The target is a TetR family transcriptional regulator C-terminal domain-containing protein from an unclassified Pseudomonas.

Target sequence: MRHDDVRNTLVDILAEWALPFAQLVREGVASGEFRAGLDPDATARFLINALQGSVLRGKVDRTTEPFDDFLALAATLLRADA

Starting nanobody, numbered sequentially along the chain: QVQLVESGGGLVQVGGSLRLSCVVSGSSFLLSLIGWYRQAPGKRREMVADIFLLGLISYAGSVKGRFTISRDNAKKTSYLQMNNVKPEDTGVYYCRLKNADDYWGQGTQVTVSS

Predicted complex (target, then binder):
Amino acid sequence: MRHDDVRNTLVDILAEWALPFAQLVREGVASGEFRAGLDPDATARFLINALQGSVLRGKVDRTTEPFDDFLALAATLLRADA
Amino acid sequence: QVQLVESGGGLVQVGGSLRLSCVVSGSSFLLSLIGWYRQAPGKRREMVADIFLLGLISYAGSVKGRFTISRDNAKKTSYLQMNNVKPEDTGVYYCRLKNADDYWGQGTQVTVSS
């Protein structure tokens, strides 16, 4: 895989997910699935970075473990109080 | 209590179409990986499609171009639109929800007849 191909893939993901991911955070707060008081834009930026790192690492290591970790930790971070 | 309830299975003619639904209750839906899997008699359960967020979708090669996975966050429901079905699509179709935990529905039977 060429360096430019990898970089272009990452740039495309960042450009495509910023608004939808922030909207997903807003929806979760409005529905009560996510805790109140989250900053949708900052939360989306953090989660996108963590997701991309997890996907990249999983591809390098040929395992789903980084993505599984992302799902579990993101759920803990966002979950509304019981 | 997390529950995944699949519906929409049944008998369908080769070349026909069928739409499966999976309604999720009791768990976070928005930040979860939703998957559809199938199992034919005597075979392993295999991935058909999964969807994480709008735009992050994967398909098994055998169904790409024929099946479409989607989700409705307001209804906490995933859909699998099955078009141009083939005999090899016969099996029990399971919904999967993955977040911190991993949940499966009880399945819905799809039978493709000639």

Every structure and binding outcome here is a computer prediction, not a measurement.

## Design 1

If the binder takes on Leu30→Phe/Leu31→Glu, its engagement with the target will likely be severely impaired. In the starting design, our first incumbent, these CDR1 leucines cover a largely hydrophobic patch. Leu30 touches the target's Leu24, Glu27, Glu33 and Phe34, while Leu31 meets its Phe21, Phe34 and Ala74. The variant finds no reliable pose. Burying a charge there could be costly, though the larger ring may also matter.

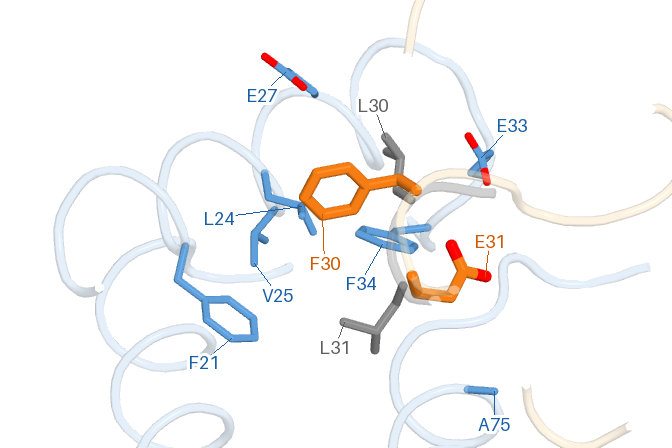
Leu30→Phe/Leu31→Glu near target Phe21, Leu24 and Phe34, with old side chains gray, new ones orange and target residues blue. In every panel, a dashed line is a polar contact in that particular model; some don't hold up in repeat predictions, and the text doesn't count them.

## Design 2

Following Ser27→Asp/Asn99→Ser, the binder is predicted to bind about as strongly as before. Asp27 rests against target Glu33, which serine only brushed. In CDR3, position 99 still grazes target Leu71 and Ala72, while the binder's Ala100 loses Ala72. Both changes seem peripheral, and the incumbent stays.

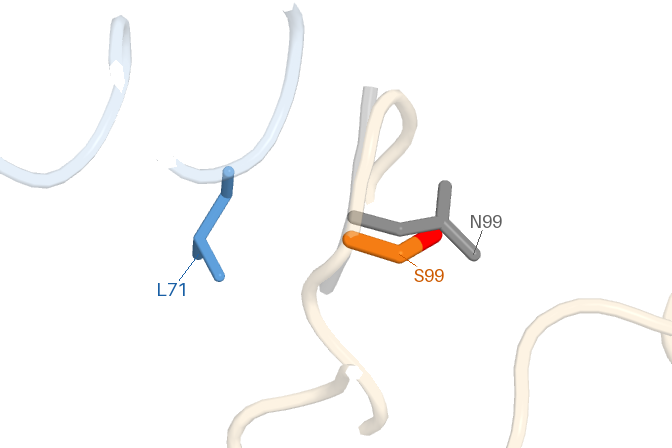
Asn99→Ser beside target Leu71.

## Design 3

Bearing Leu31→Ile/Lys98→Pro, the binder is expected to bind far less strongly. No convincing pose emerges. Isoleucine reshapes the side chain facing the hydrophobic patch, while proline replaces a CDR3 lysine that lay against target Asp68 and Leu71. Removing that charge and constraining the backbone could hurt, but we cannot separate the two changes.

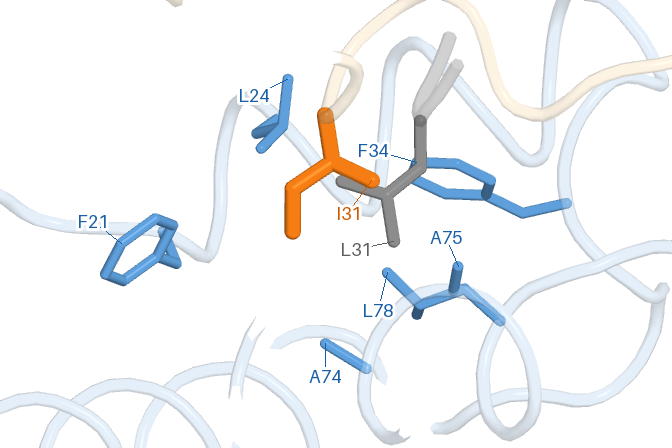
Leu31→Ile among target Phe21, Phe34 and Ala74.

## Design 4

The variant Ser28→Thr/Leu56→Ile comes out roughly level in predicted affinity. Position 28 gives up its hydrogen bond to target Glu33, and position 56 in CDR2 loosens its hold on target Trp17. Meanwhile the binder's Leu54 picks up Trp17 and Phe21, perhaps compensating. We keep the incumbent.

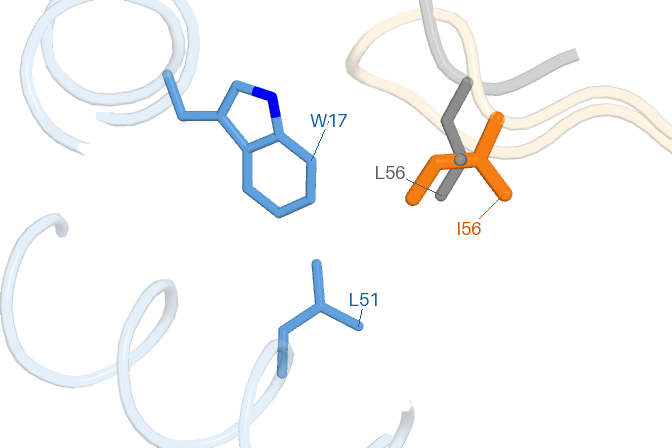
Leu56→Ile with target Trp17 and Leu51.

## Design 5

Modelled with the target, Phe29→Lys/Leu30→Ala looks like a much weaker binder. Both original residues hydrogen-bond to target Glu33 through their backbones, and the variant has no dependable pose. Alanine lacks most of leucine's packing surface, and either change might unsettle the loop that presents those bonds.

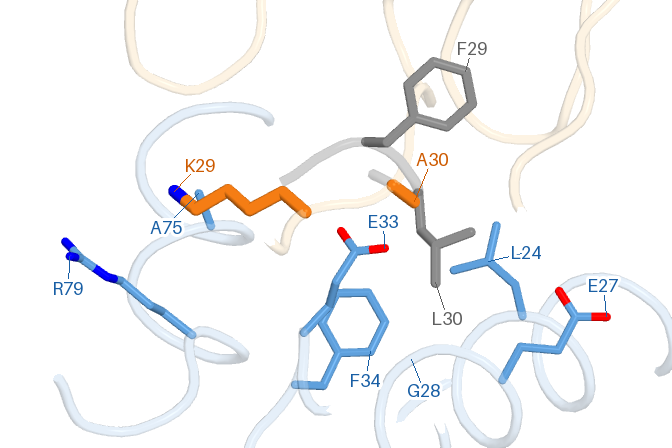
Phe29→Lys/Leu30→Ala near target Leu24, Glu33 and Phe34.

## Design 6

For Ser28→Pro/Leu33→Val, the computed verdict is a large gain. Pro28 packs against target Glu33 where serine made a hydrogen bond, and the smaller Val33 keeps target Phe67. CDR2 readjusts: Leu53 gains the target's Phe67 and Leu54 its Phe21, while Phe52 loses its Leu51, Phe70 and Leu71. Proline may steady CDR1, or valine may allow a better fit. Both go forward in the new incumbent.

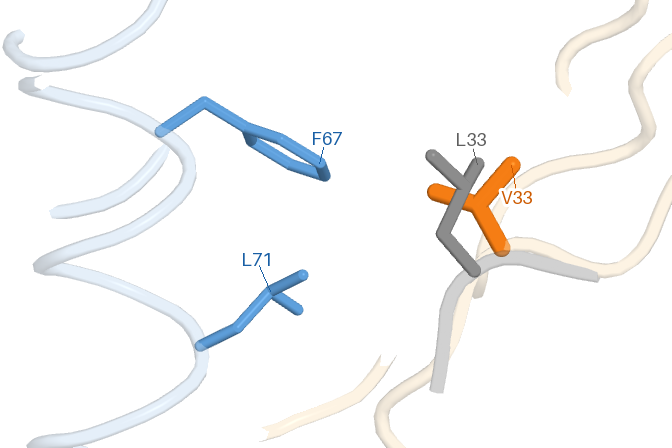
Leu33→Val beside target Phe67 and Leu71.

## Design 7

With Leu30→Ile/Leu53→Thr, engagement will likely be greatly impaired. The pose shifts. Ile30 keeps leucine's packing partners but loses the backbone hydrogen bond to target Glu33. Thr53 trades the target's Phe21 and Phe67 for its Leu24, and a hydroxyl may suit this oily surface poorly. Neither change is kept.

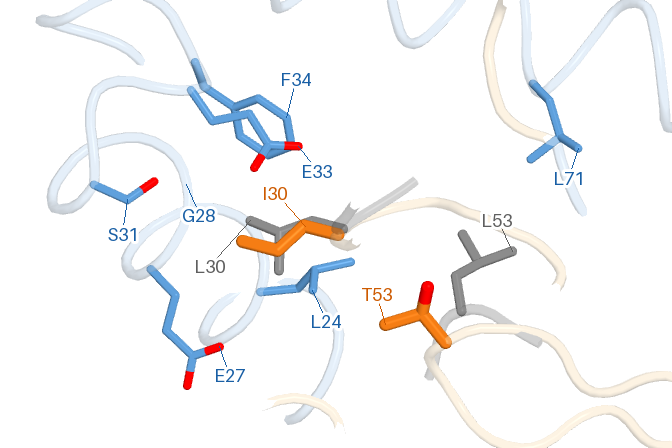
Leu30→Ile/Leu53→Thr with target Leu24, Glu33 and Phe34.

## Design 8

After Ser32→Thr/Leu53→Phe/Leu54→Gly, predicted binding is weaker. In a shifted pose, Phe53 reaches widely, adding target Leu51, Phe70 and Leu71, and the binder gains polar bonds to target Glu27 and Asp68. But Gly54 gives up leucine's packing on target Pro20, Phe21 and Leu24, Thr32 makes no lasting contact, and Leu31 loses target Phe21. The new contacts apparently do not repay those losses, so the incumbent stands.

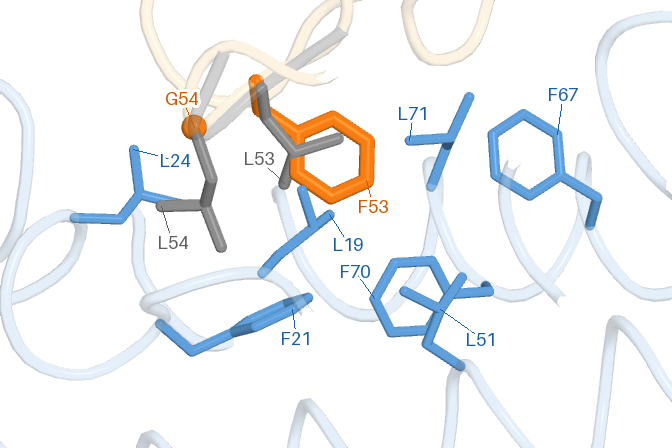
Leu53→Phe/Leu54→Gly among target Phe21, Leu24, Phe67 and Phe70.

## Design 9

Carrying Pro28→Lys/Leu31→Ile/Lys98→Met, the binder is predicted to bind far less strongly. It has no trustworthy pose. The changes remove the proline against target Glu33, reshape the residue against target Phe34, and neutralize a lysine that only skims target Asp68 in the incumbent. As in design 3, positions 31 and 98 change together, so the cause remains open.

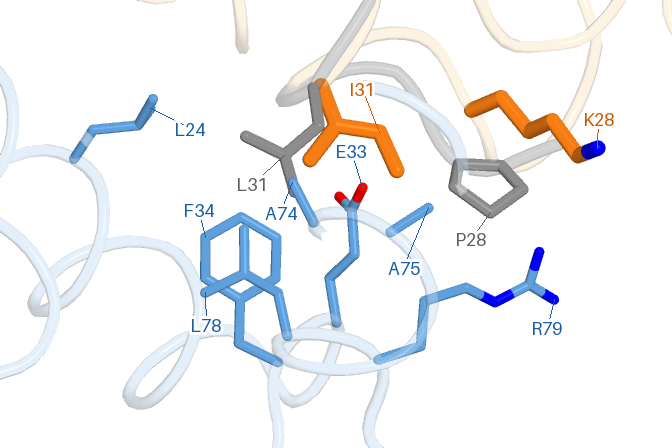
Pro28→Lys/Leu31→Ile near target Glu33, Phe34 and Leu78.

## Design 10

Leu31→Arg/Lys98→Gly gives a large loss in predicted affinity, again without a credible pose. Leu31 sits among the target's Phe21, Phe34, Ala74 and Leu78, an unlikely home for a long, charged arginine. Glycine also removes the positive charge near target Asp68 and may loosen CDR3.

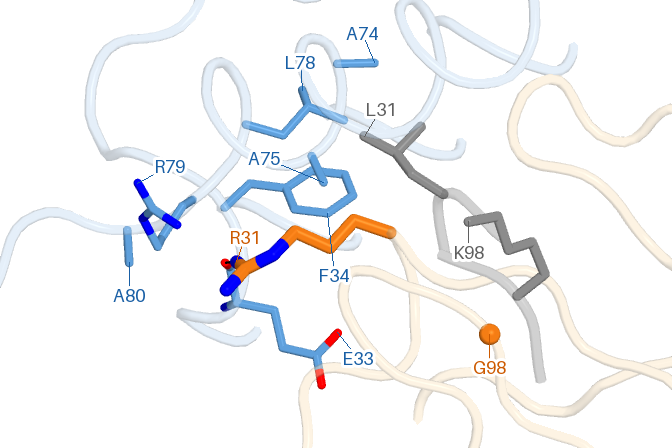
Leu31→Arg/Lys98→Gly, with target Phe34, Ala74 and Leu78.

## Design 11

In the model, Phe29→His/Val33→Phe appears a far weaker binder and does not settle into a clear pose. Phe29 bonds to target Glu33 through its backbone, so its ring may matter for loop shape. At the binder's position 33, a bulky ring could crowd target Phe67, which both leucine and valine reach.

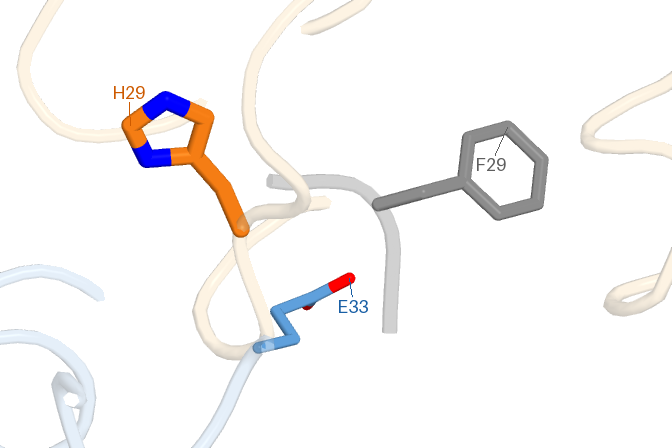
Phe29→His beside target Glu33.

## Design 12

The computed verdict on Leu54→Pro/Asn99→Asp is a large loss. Pro54 keeps target Pro20 but releases Phe21 and Leu24. Nearby packing rearranges, with Leu53 losing target Phe67 and Phe52 gaining target Phe21 and Leu51. Asp99 only brushes target Leu71, but brings a negative charge toward the helix bearing Asp68. Either change could be responsible, and the incumbent stays.

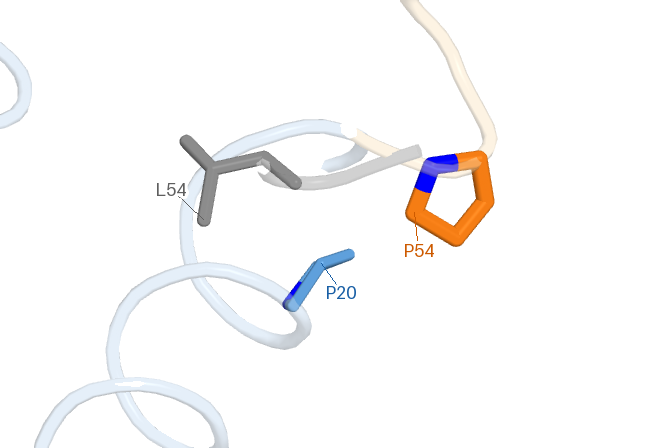
Leu54→Pro against target Pro20.

## Design 13

If the binder adopts Leu53→Val/Leu54→Met/Ile57→Thr, its engagement will likely be enhanced. Val53 keeps target Phe21 and exchanges Phe67 for Leu24. Met54 holds target Pro20 and Phe21, and position 57 still has no stable contact. The binder's Phe52 regains target Leu51, Phe70 and Leu71, although Leu31 loses target Phe34 and Ala74. A smaller nonpolar neighbour may let Phe52 settle in. All three changes enter the incumbent.

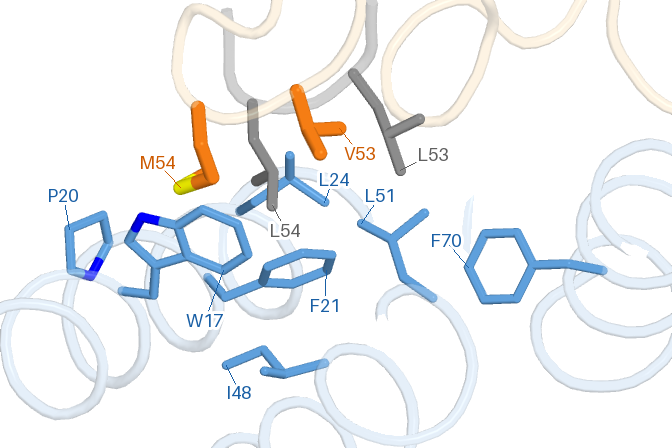
Leu53→Val/Leu54→Met near target Pro20, Phe21 and Leu24.

## Design 14

Following Pro28→Tyr/Asn99→Ile, the binder is expected to bind much more weakly. Both new side chains reach target Ala75, and Tyr28 also meets target Phe34, but the pose moves. Phe29 and Leu30 lose their backbone bonds to target Glu33, which now bonds to the binder's Ser27. The added bulk seems to pull CDR1 out of register, and neither change is kept.

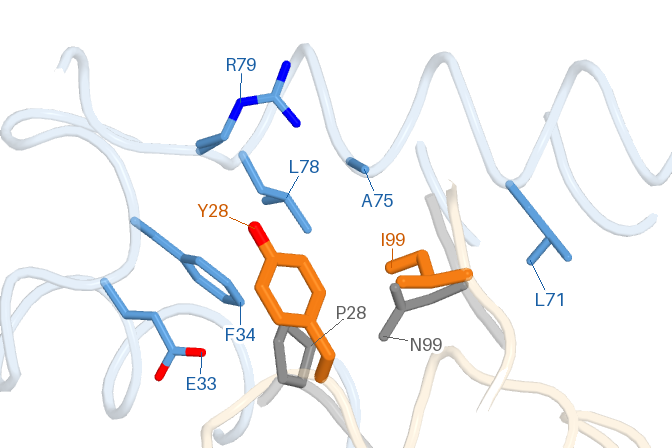
Pro28→Tyr/Asn99→Ile with target Glu33, Phe34 and Ala75.

## Design 15

Bearing Leu31→Ile/Met54→Pro, the binder is predicted to bind more strongly. Position 31 moves from target Phe21 to Phe34, Leu71 and Ala75. Pro54 only grazes target Pro20, but its neighbours fill in: Val53 gains Pro20, and Phe52 and Leu56 gain target Phe21, though Phe52 releases Leu51 and Phe67. This becomes the incumbent. Notice that Ile31 and Pro54 both appeared in much poorer designs, so their effects probably depend on the accompanying residues.

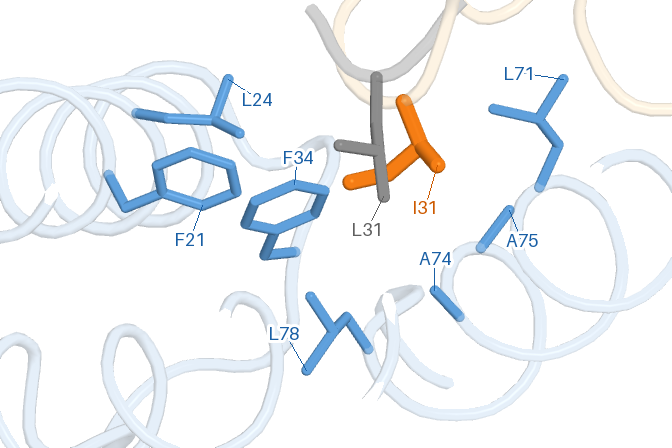
Leu31→Ile among target Phe34, Leu71 and Ala75.

## Design 16

The variant Leu30→Ile/Ile31→Ser/Phe52→Leu shows a loss in predicted affinity. Ile30 keeps its backbone bond and adds target Glu27 and Gly28, while Ser31 hydrogen-bonds to target Glu33. However, position 31 loses target Leu71, Leu52 loses target Phe70, and Lys98 loses both its salt bridge to target Asp68 and its packing on Leu71. Extra hydrogen bonds seemingly cannot replace that hold, so the incumbent remains.

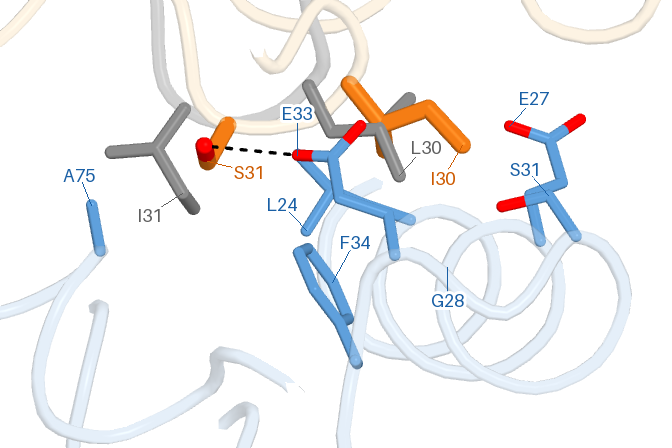
Leu30→Ile/Ile31→Ser near target Glu27, Glu33 and Phe34.

## Design 17

Modelled in the complex, Ile31→Leu/Asn99→Thr looks like a weaker binder. Leu31 keeps target Phe34 and Ala75 but swaps Leu71 for Ala74, while Thr99 skims Leu71 as asparagine did. Val53 loses target Leu24, although Leu30 and Phe52 add contacts. Isoleucine may fit this setting better, but threonine could contribute, and the contacts do not settle it.

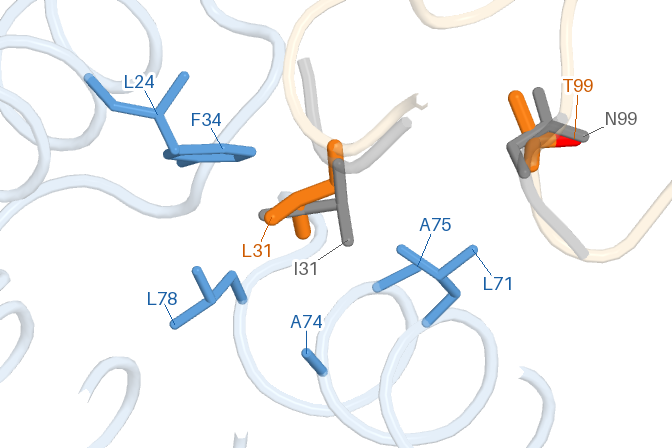
Ile31→Leu/Asn99→Thr with target Phe34, Leu71 and Ala74.

## What the target wants

The best overall is design 15, with a confidently modelled interface and far stronger predicted binding than the start. It carries Ser28→Pro/Leu31→Ile/Leu33→Val/Leu53→Val/Leu54→Pro/Ile57→Thr.

Final sequence: QVQLVESGGGLVQVGGSLRLSCVVSGSPFLISVIGWYRQAPGKRREMVADIFVPGLTSYAGSVKGRFTISRDNAKKTSYLQMNNVKPEDTGVYYCRLKNADDYWGQGTQVTVSS

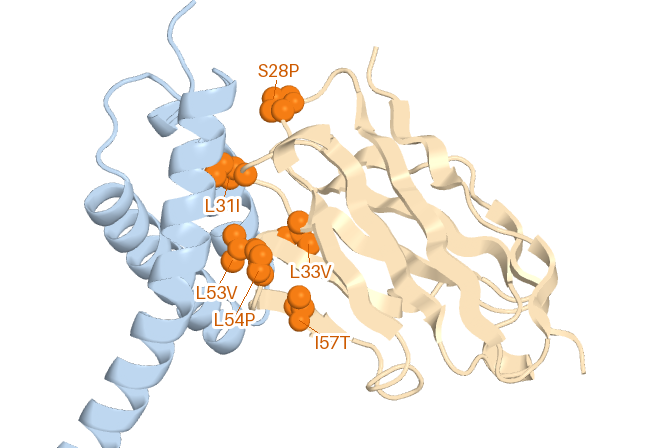
The whole final complex, target pale blue and binder pale orange, with side chains that differ from the start as orange spheres.

The predictions favor hydrophobic coverage of the target's helices, edged by a few polar anchors. In CDR1, they favor Pro28, followed by Phe29 and Leu30 with their backbones bonded to target Glu33. Aliphatic side chains do the packing: Leu30 on target Leu24 and Phe34, Ile31 on Phe34, Leu71 and Ala75, and a compact Val33 on Phe67.

In CDR2, they favor an aromatic Phe52 against target Phe21 and Phe70, with nonpolar Val53 and Leu56 covering target Trp17, Pro20, Phe21 and Leu24. Pro54 suits this particular combination. At the edges, framework Asn73 hydrogen-bonds to target Glu27, a positive Lys98 pairs with target Asp68, and a small Ala100 rests on target Ala72.

The designs that fare worse suggest avoiding charged or polar residues at binder positions 31 and 53, bulky rings at 28 and 33, and replacement of Phe29, Leu30 or Lys98. No change was tried alone, so these preferences are inferences from combinations.